A minibinder for a histidine kinase from Negativicoccus succinicivorans

Picture a phenylalanine on one strand of a protein, with isoleucine and arginine side chains nearby and acidic loops on either side. That is our site, on a histidine kinase from Negativicoccus succinicivorans, and the sequence we use may be just one domain of it. Every structure and outcome here is computed, and none has been measured.

Here is the target: MAEATKAKALKEYFEANHPGIFQVEEIGDEIHTHVFRSHIQTEGQSLPTALFVDDTIYVMIRVQVATGALKEKNEEQVLTYLNEQNRSYKVFKYFLDEEGNIFLDACVPTTDDDFNPELIRVILDVMVGHLTENYSGLMKKIWA

And here is the starting design, a minibinder of 64 residues: MKGMTVKEVFEYFLKYYGEFGPLPFLLDRYSAILEAQGVSEEEAEKKLEELRQAYREYRKEKNQ

Co-folded model of the target and the binder:
């Protein structure tokens, strides 16, 4: 069984096309998880971003959009806004964790044989474009 | 990660996933790891519940 096939292909792709954009770490688990770390720049903010690539059929893209964003007084407002965003866009999903942090995920199902690193880059570009257009609106809901 | 206790796995996840690791994400990843290790469905469910408990204890300690 081929190990870390997608991670190797993705690493080579970004080294060739966007050198230095990701720092890659291997976790050392049985599914050979590689974490590609970077940041998305939007509205003067630097948003931590990670790609999780392993031997499963899923590649996960995750952006940490806001930390400690959910408060008792803004909960309904934020949840309504995030739900509307999730209804409006096909590629990605907002969610909250138990600490009130907001994440933006895209999950890309693909086998080793079907894996296309350029598709991952395209999806990441879509997420960057969305955040560039919509980050300030989300911040207004959080800070209002 | 074969041979590690669930608590050791959780600490390893904190090291690598910290800011990106909400509980459902960690459970999904551990489930895939356990499947790759060849662990029975019954043993996997038990270990996943142990991971949930480790996370809950972690959250209680951080809830200042």
């Amino acid at each position: 069984m081929a190990e870390a096939t997608k991670a190797k292909a993705l690493k080579e792709y970004f080294e060739a096309n966007h050198p230095g954009i990701f720092q890659v770490e291997e976790i050392g688990d049985e599914i050979h998880t590689h974490v590609f770390r970077s940041h998305i720049q939007t509205e003067g903010q630097s948003l931590p971003t990670a790609l999780f690539v392993d031997d499963t059929i899923y590649v996960m893209i995750r952006v940490q959009v806001a930390t400690g964003a959910l408060k008792e007084k803004n909960e309904e407002q934020v949840l309504t806004y995030l739900n509307e965003q999730n209804r409006s866009y096909k590629v990605f999903k907002y969610f909250l964790d138990e600490e009130g942090n907001i994440f933006l995920d895209a999950c890309v199902p693909t086998t080793d044989d079907d894996f296309n690193p350029e598709l991952i880059r395209v999806i990441l570009d879509v997420m960057v474009g969305h955040l560039t257009e919509n980050y300030s609106g989300l911040m207004k809901k959080i800070w209002a | 990660m074969k041979g590690m206790t669930v608590k050791e796995v959780f600490e390893y996840f904190l090291k690598y996933y910290g800011e990106f690791g909400p509980l459902p994400f960690l459970l999904d990843r551990y489930s895939a790891i356990l499947e790759a290790q060849g662990v029975s469905e019954e043993e996997a469910e038990k270990k996943l519940e142990e991971l949930r408990q480790a996370y809950r204890e972690y959250r209680k300690e951080k809830n200042q």

That phenylalanine is the target's F52. The binder's first helix lays Y12, Y16 and Y17 against target I27. A loop then carries binder F20 onto the strands, beside F52 and R62. The second helix runs along the target's D29, E30 and I31, and the third reaches its E98. We make one edit at a time to the current lead, which for now is the starting design.

We begin with I33H, in the binder's second helix, and this variant is predicted to be a weaker binder than the current lead. The isoleucine rests against target D29 and I31. With histidine there is no reliable pose, so we cannot say what the new side chain touches. A polar ring is plausibly a poor substitute for a branched hydrocarbon beside I31. We keep the isoleucine.

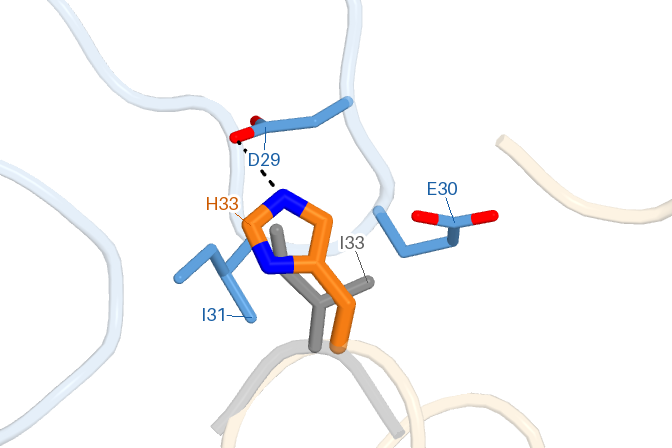
I33H near target D29, E30 and I31, with the old side chain in gray, the new one in orange and the target's residues in blue. The close-ups each come from a single predicted structure, whose polar contacts are dashed; the discussion ignores those that don't recur across predictions.

When Y12R is introduced in the first helix, the modelled complex is much tighter. The tyrosine lies against target I27 and hydrogen bonds to its backbone, and the arginine does both of those things too, so the contacts alone don't explain the gain. One possibility is charge, since this stretch of the target carries E25, E26, D29 and E30, although we see no new salt bridge. The Y12R variant becomes the current lead.

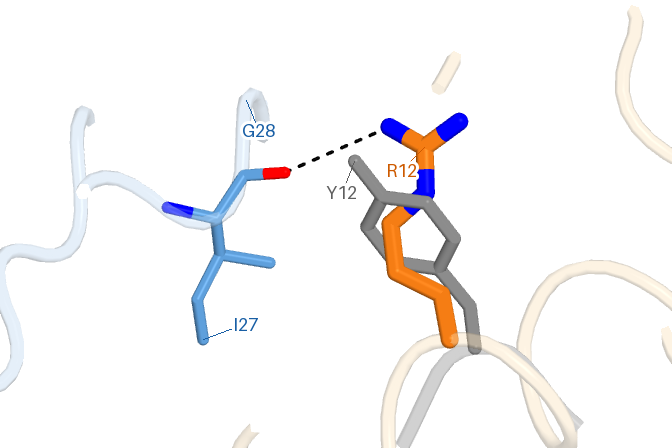
Y12R beside target I27 and G28.

F20L, in the loop after that helix, likely makes the binder a far looser one. The phenylalanine nestles among target P48, T49, A50, F52, R62 and F103. Leucine keeps P48, A50 and R62, including the backbone hydrogen bond to R62, and picks up Q64, but it loses T49 and both aromatic partners. New contacts from binder E19 and P22 do not compensate. The inference is that this spot needs the reach and flat face of a ring, so F20 stays.

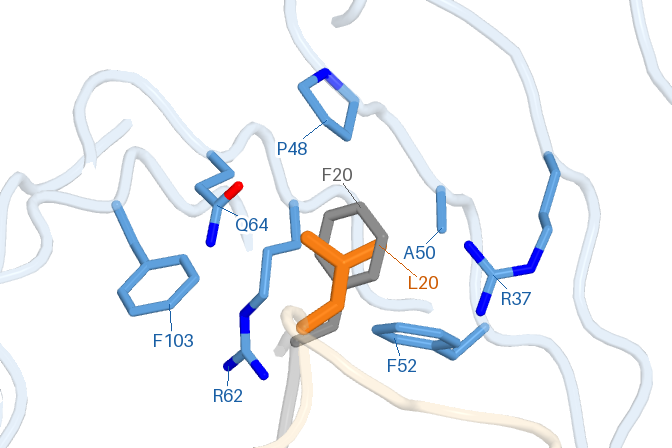
F20L among target R37, P48, A50, F52, R62, Q64 and F103.

If the binder is given E19Y, one position earlier, it is expected to bind the target much worse. The glutamate only grazes target Q64, D97 and F103, while the tyrosine settles against Q64. A firmer contact, then, need not mean a better design. Perhaps the bulky ring disturbs the loop that presents F20, or perhaps the negative charge matters, but the contacts don't settle it. We keep E19.

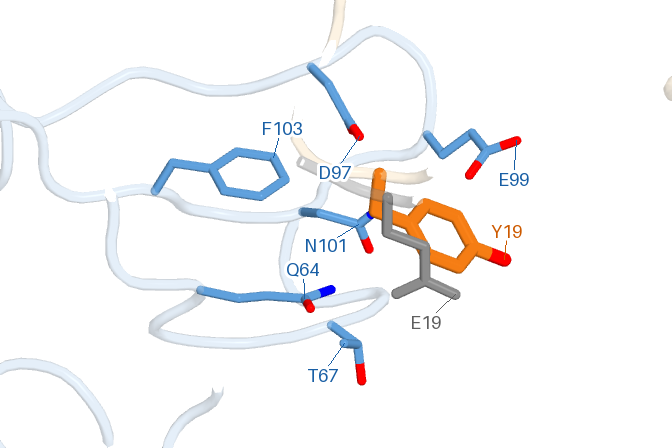
E19Y with target Q64, D97, F103 and their neighbours.

Given P24A, in the second helix, we would expect essentially unaltered binding. Proline and alanine both just brush target E98, and elsewhere binder A32 loses its contact with target I31. The proline's rigid ring seems to contribute little here, but with nothing gained, the current lead stands.

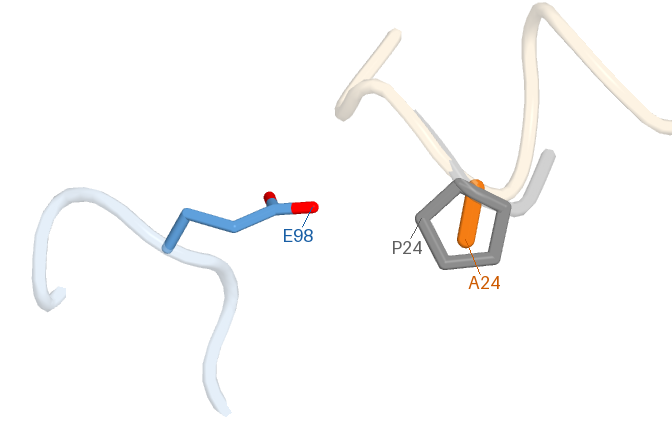
P24A near target E98.

The R29K edit, further along that helix, is predicted to leave the binder far less able to bind the target. Arginine forms a salt bridge with target D54 and a hydrogen bond with target T33. Lysine keeps the salt bridge alone, its single amino group having less reach than arginine's broad, branched tip. The missing bond may contribute in this design, though it is a small difference to account for so large a drop. R29 stays.

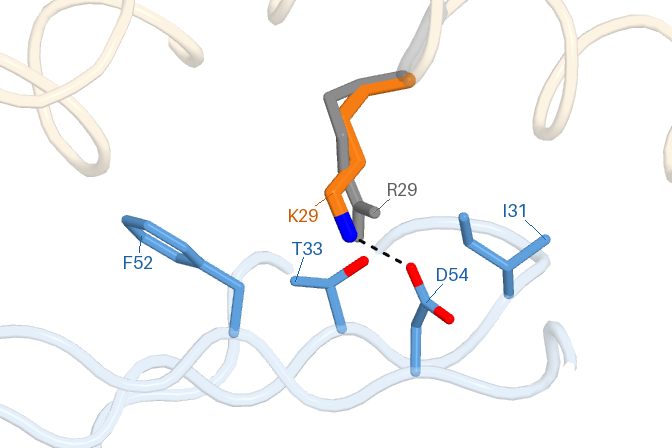
R29K with target I31, T33, F52 and D54.

Back in the first helix, the Y16M variant is computed to be a weaker binder than the current lead. Methionine touches target E25 and I27 just as tyrosine does, and the backbone hydrogen bond to target R37 survives. What disappears is the packing of binder R12 against I27. The tyrosine ring may help hold that neighbour in place in a way a flexible chain cannot. We keep Y16.

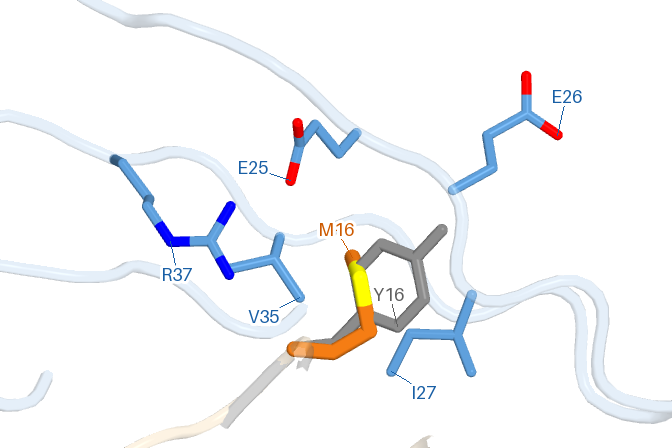
Y16M alongside target E25, E26, I27, V35 and R37.

When Q37K is introduced in the binder's second helix, the predicted complex is about as tight as before. Glutamine lies against target E30 and hydrogen bonds to it. Lysine still lies there, but it loses the hydrogen bond and forms no salt bridge. Simply putting a positive charge near an acid appears not to be enough, and the edit is not carried forward.

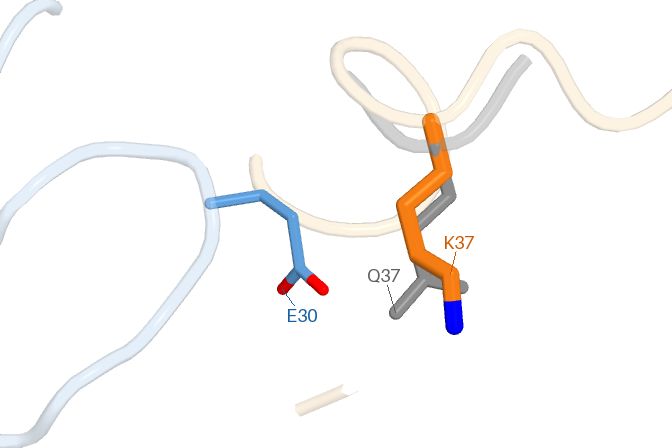
Q37K next to target E30.

R59L, in the third helix, likely makes the binder neither tighter nor looser. The arginine touches target E98 and forms a salt bridge with E99, whereas leucine merely leans on both. Salt bridges at the edge of an interface compete with water and often add little, which may be the case here. The current lead keeps its arginine.

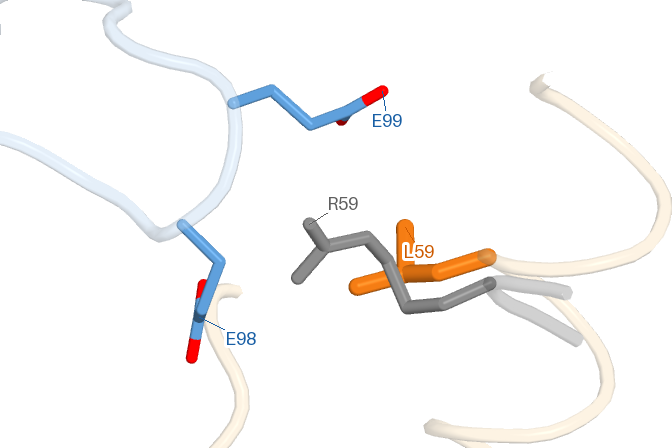
R59L beside target E98 and E99.

If the binder is given Y17S, in the first helix, it will likely bind the target worse. Tyrosine spans target I27 and F52, and the much shorter serine has no lasting contact with the target. Notice also that binder F20 loses its hold on target P48, T49 and A50. This suggests that Y17 both covers a hydrophobic patch and helps seat the loop that follows. It stays.

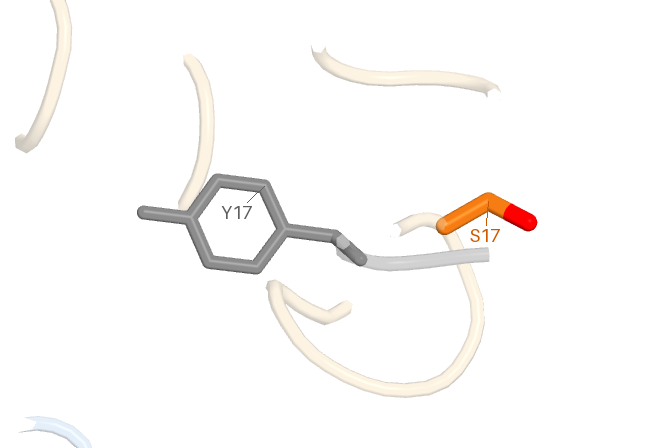
Y17S, with the old binder laid onto the new pose and no target residue close enough to be drawn.

Given P22T, in the binder's loop, we would expect improved binding. Proline sits against target D97. Threonine instead hydrogen bonds to target R62 and rests against F103. Elsewhere, binder Y17 gains a contact with target V35, while binder K62 loses a salt bridge to target E99. Threonine offers both a hydroxyl and a methyl group, which plausibly suits a spot between an arginine and an aromatic ring. The current lead now carries Y12R and P22T.

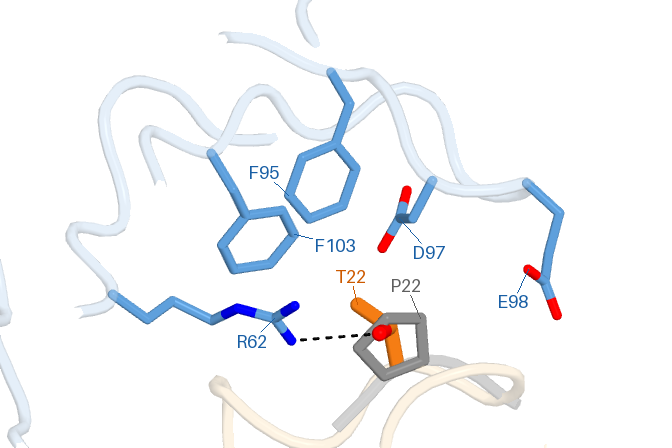
P22T with target R62, F95, D97, E98 and F103.

The R29M edit is predicted to leave this new lead far less able to bind the target. Arginine still ties the second helix to target T33 and D54, and methionine gives no dependable pose from which to read contacts. It is long, but it has no charge to offer D54 and is a poor hydrogen bonding partner, which probably explains the loss. We keep R29.

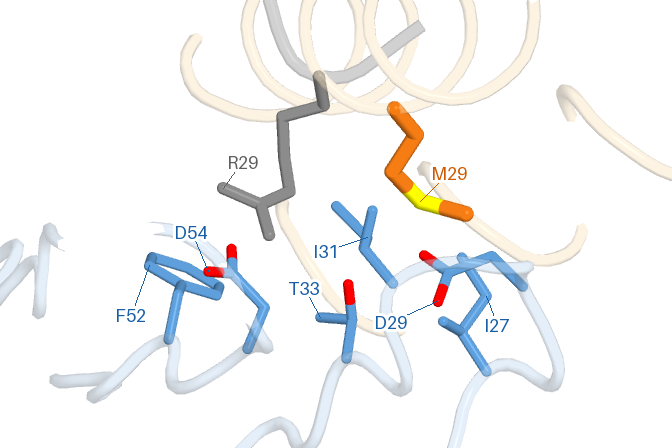
R29M, with the variant laid onto the earlier design's pose, near target I31, T33, F52 and D54.

The L51F variant, edited in the third helix, is computed to bind about as well as the current lead. Neither side chain stays in touch with the target. Binder F25 gains a contact with target M60 and binder Y17 loses the one with V35, small shifts with no apparent net benefit. The leucine remains.

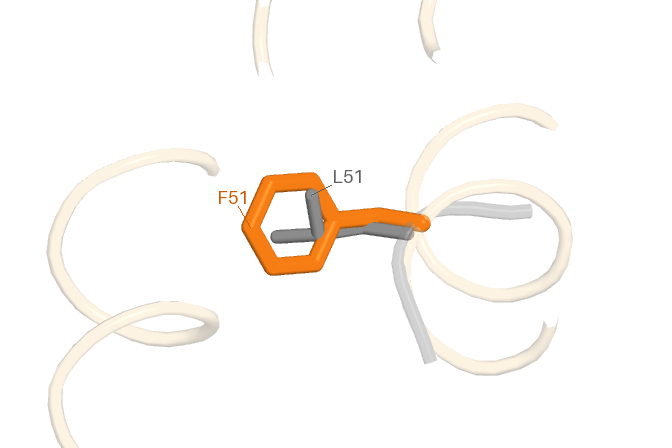
L51F, with no target residue close enough to be drawn.

When P24G is introduced, the modelled complex is much the same in strength. In the current lead this position makes no persistent contact with the target, as proline or as glycine, although with glycine binder E19 comes to touch target P48. Together with the alanine variant, this suggests that the interface asks little of position 24. We leave the proline.

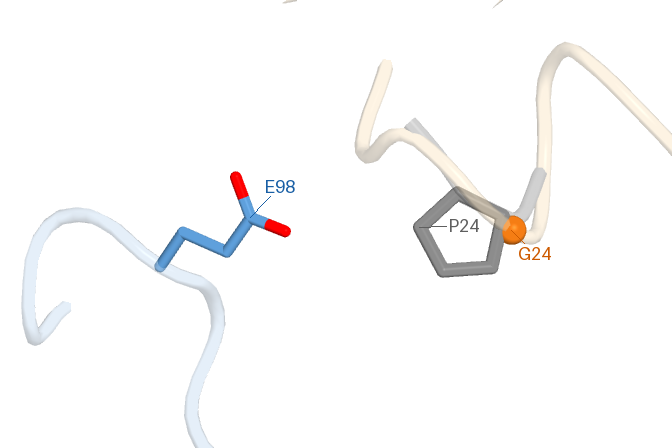
P24G near target E98.

R29K, now made in the lead that carries T22, likely leaves the binder neither tighter nor looser. As before, lysine keeps the salt bridge to target D54 and gives up the hydrogen bond to T33, and this time binder F20 also gains a contact with target Q64. Yet earlier the same edit brought a large predicted loss. The two backgrounds differ only by P22T, so a better anchored loop may make the T33 bond dispensable. With no gain from lysine, we keep the arginine.

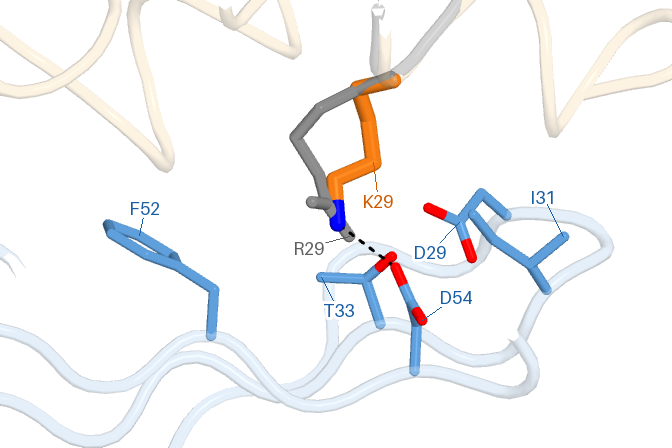
R29K in the lead carrying T22, with target D29, I31, T33, F52 and D54.

If the binder is given F10L, in the first helix, it will likely bind the target much as before. Neither residue makes steady contact with the target, so the smaller side chain presumably leaves the binding face alone. The edit is not carried forward.

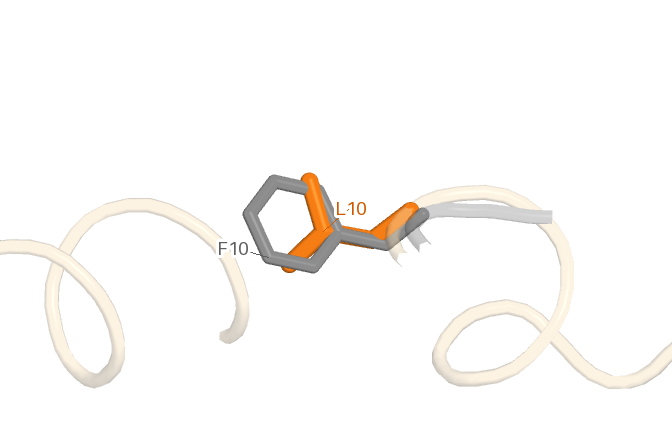
F10L, with no target residue near enough to be drawn.

The best design overall is therefore the starting binder with Y12R and P22T. It is predicted to bind far better than the start, and its interface is modelled with confidence.

Here is its sequence: MKGMTVKEVFERFLKYYGEFGTLPFLLDRYSAILEAQGVSEEEAEKKLEELRQAYREYRKEKNQ

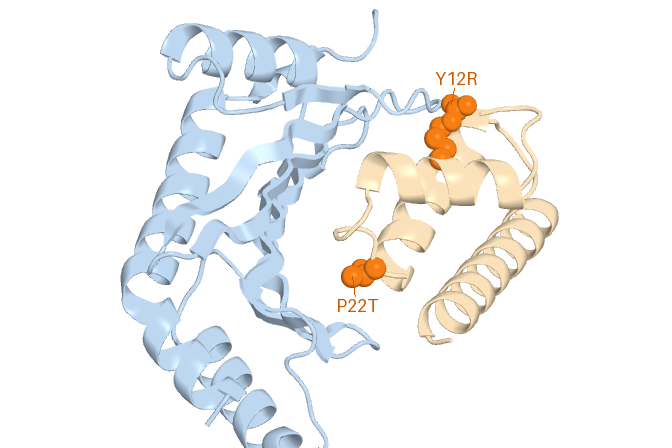
The whole final complex, with the target in pale blue, the binder in pale orange and the side chains changed by Y12R and P22T as orange spheres.

So what does this target want from a binder? The predictions favor aromatic side chains over its strands: phenylalanine at binder position 20, reaching target P48, A50, F52 and R62, and tyrosines at 16 and 17, covering target I27. Around them, they favor arginine at 12, bonded to the backbone of I27, and threonine at 22, between target R62 and F103. Glutamate is preferred to tyrosine at 19, and in the final model it forms a salt bridge with target R37. On the second helix, they favor isoleucine at 33 against target I31 and a positive charge at 29 facing target D54, with arginine the safer choice because lysine holds up in only one of the two backgrounds.

The changes they disfavor are shrinking or replacing those aromatic rings, putting a bulky ring at 19, removing the charge at 29 and placing histidine at 33. Binder positions 10, 24, 37, 51 and 59 tolerate the edits tried, but none of those edits brings a predicted gain in binding.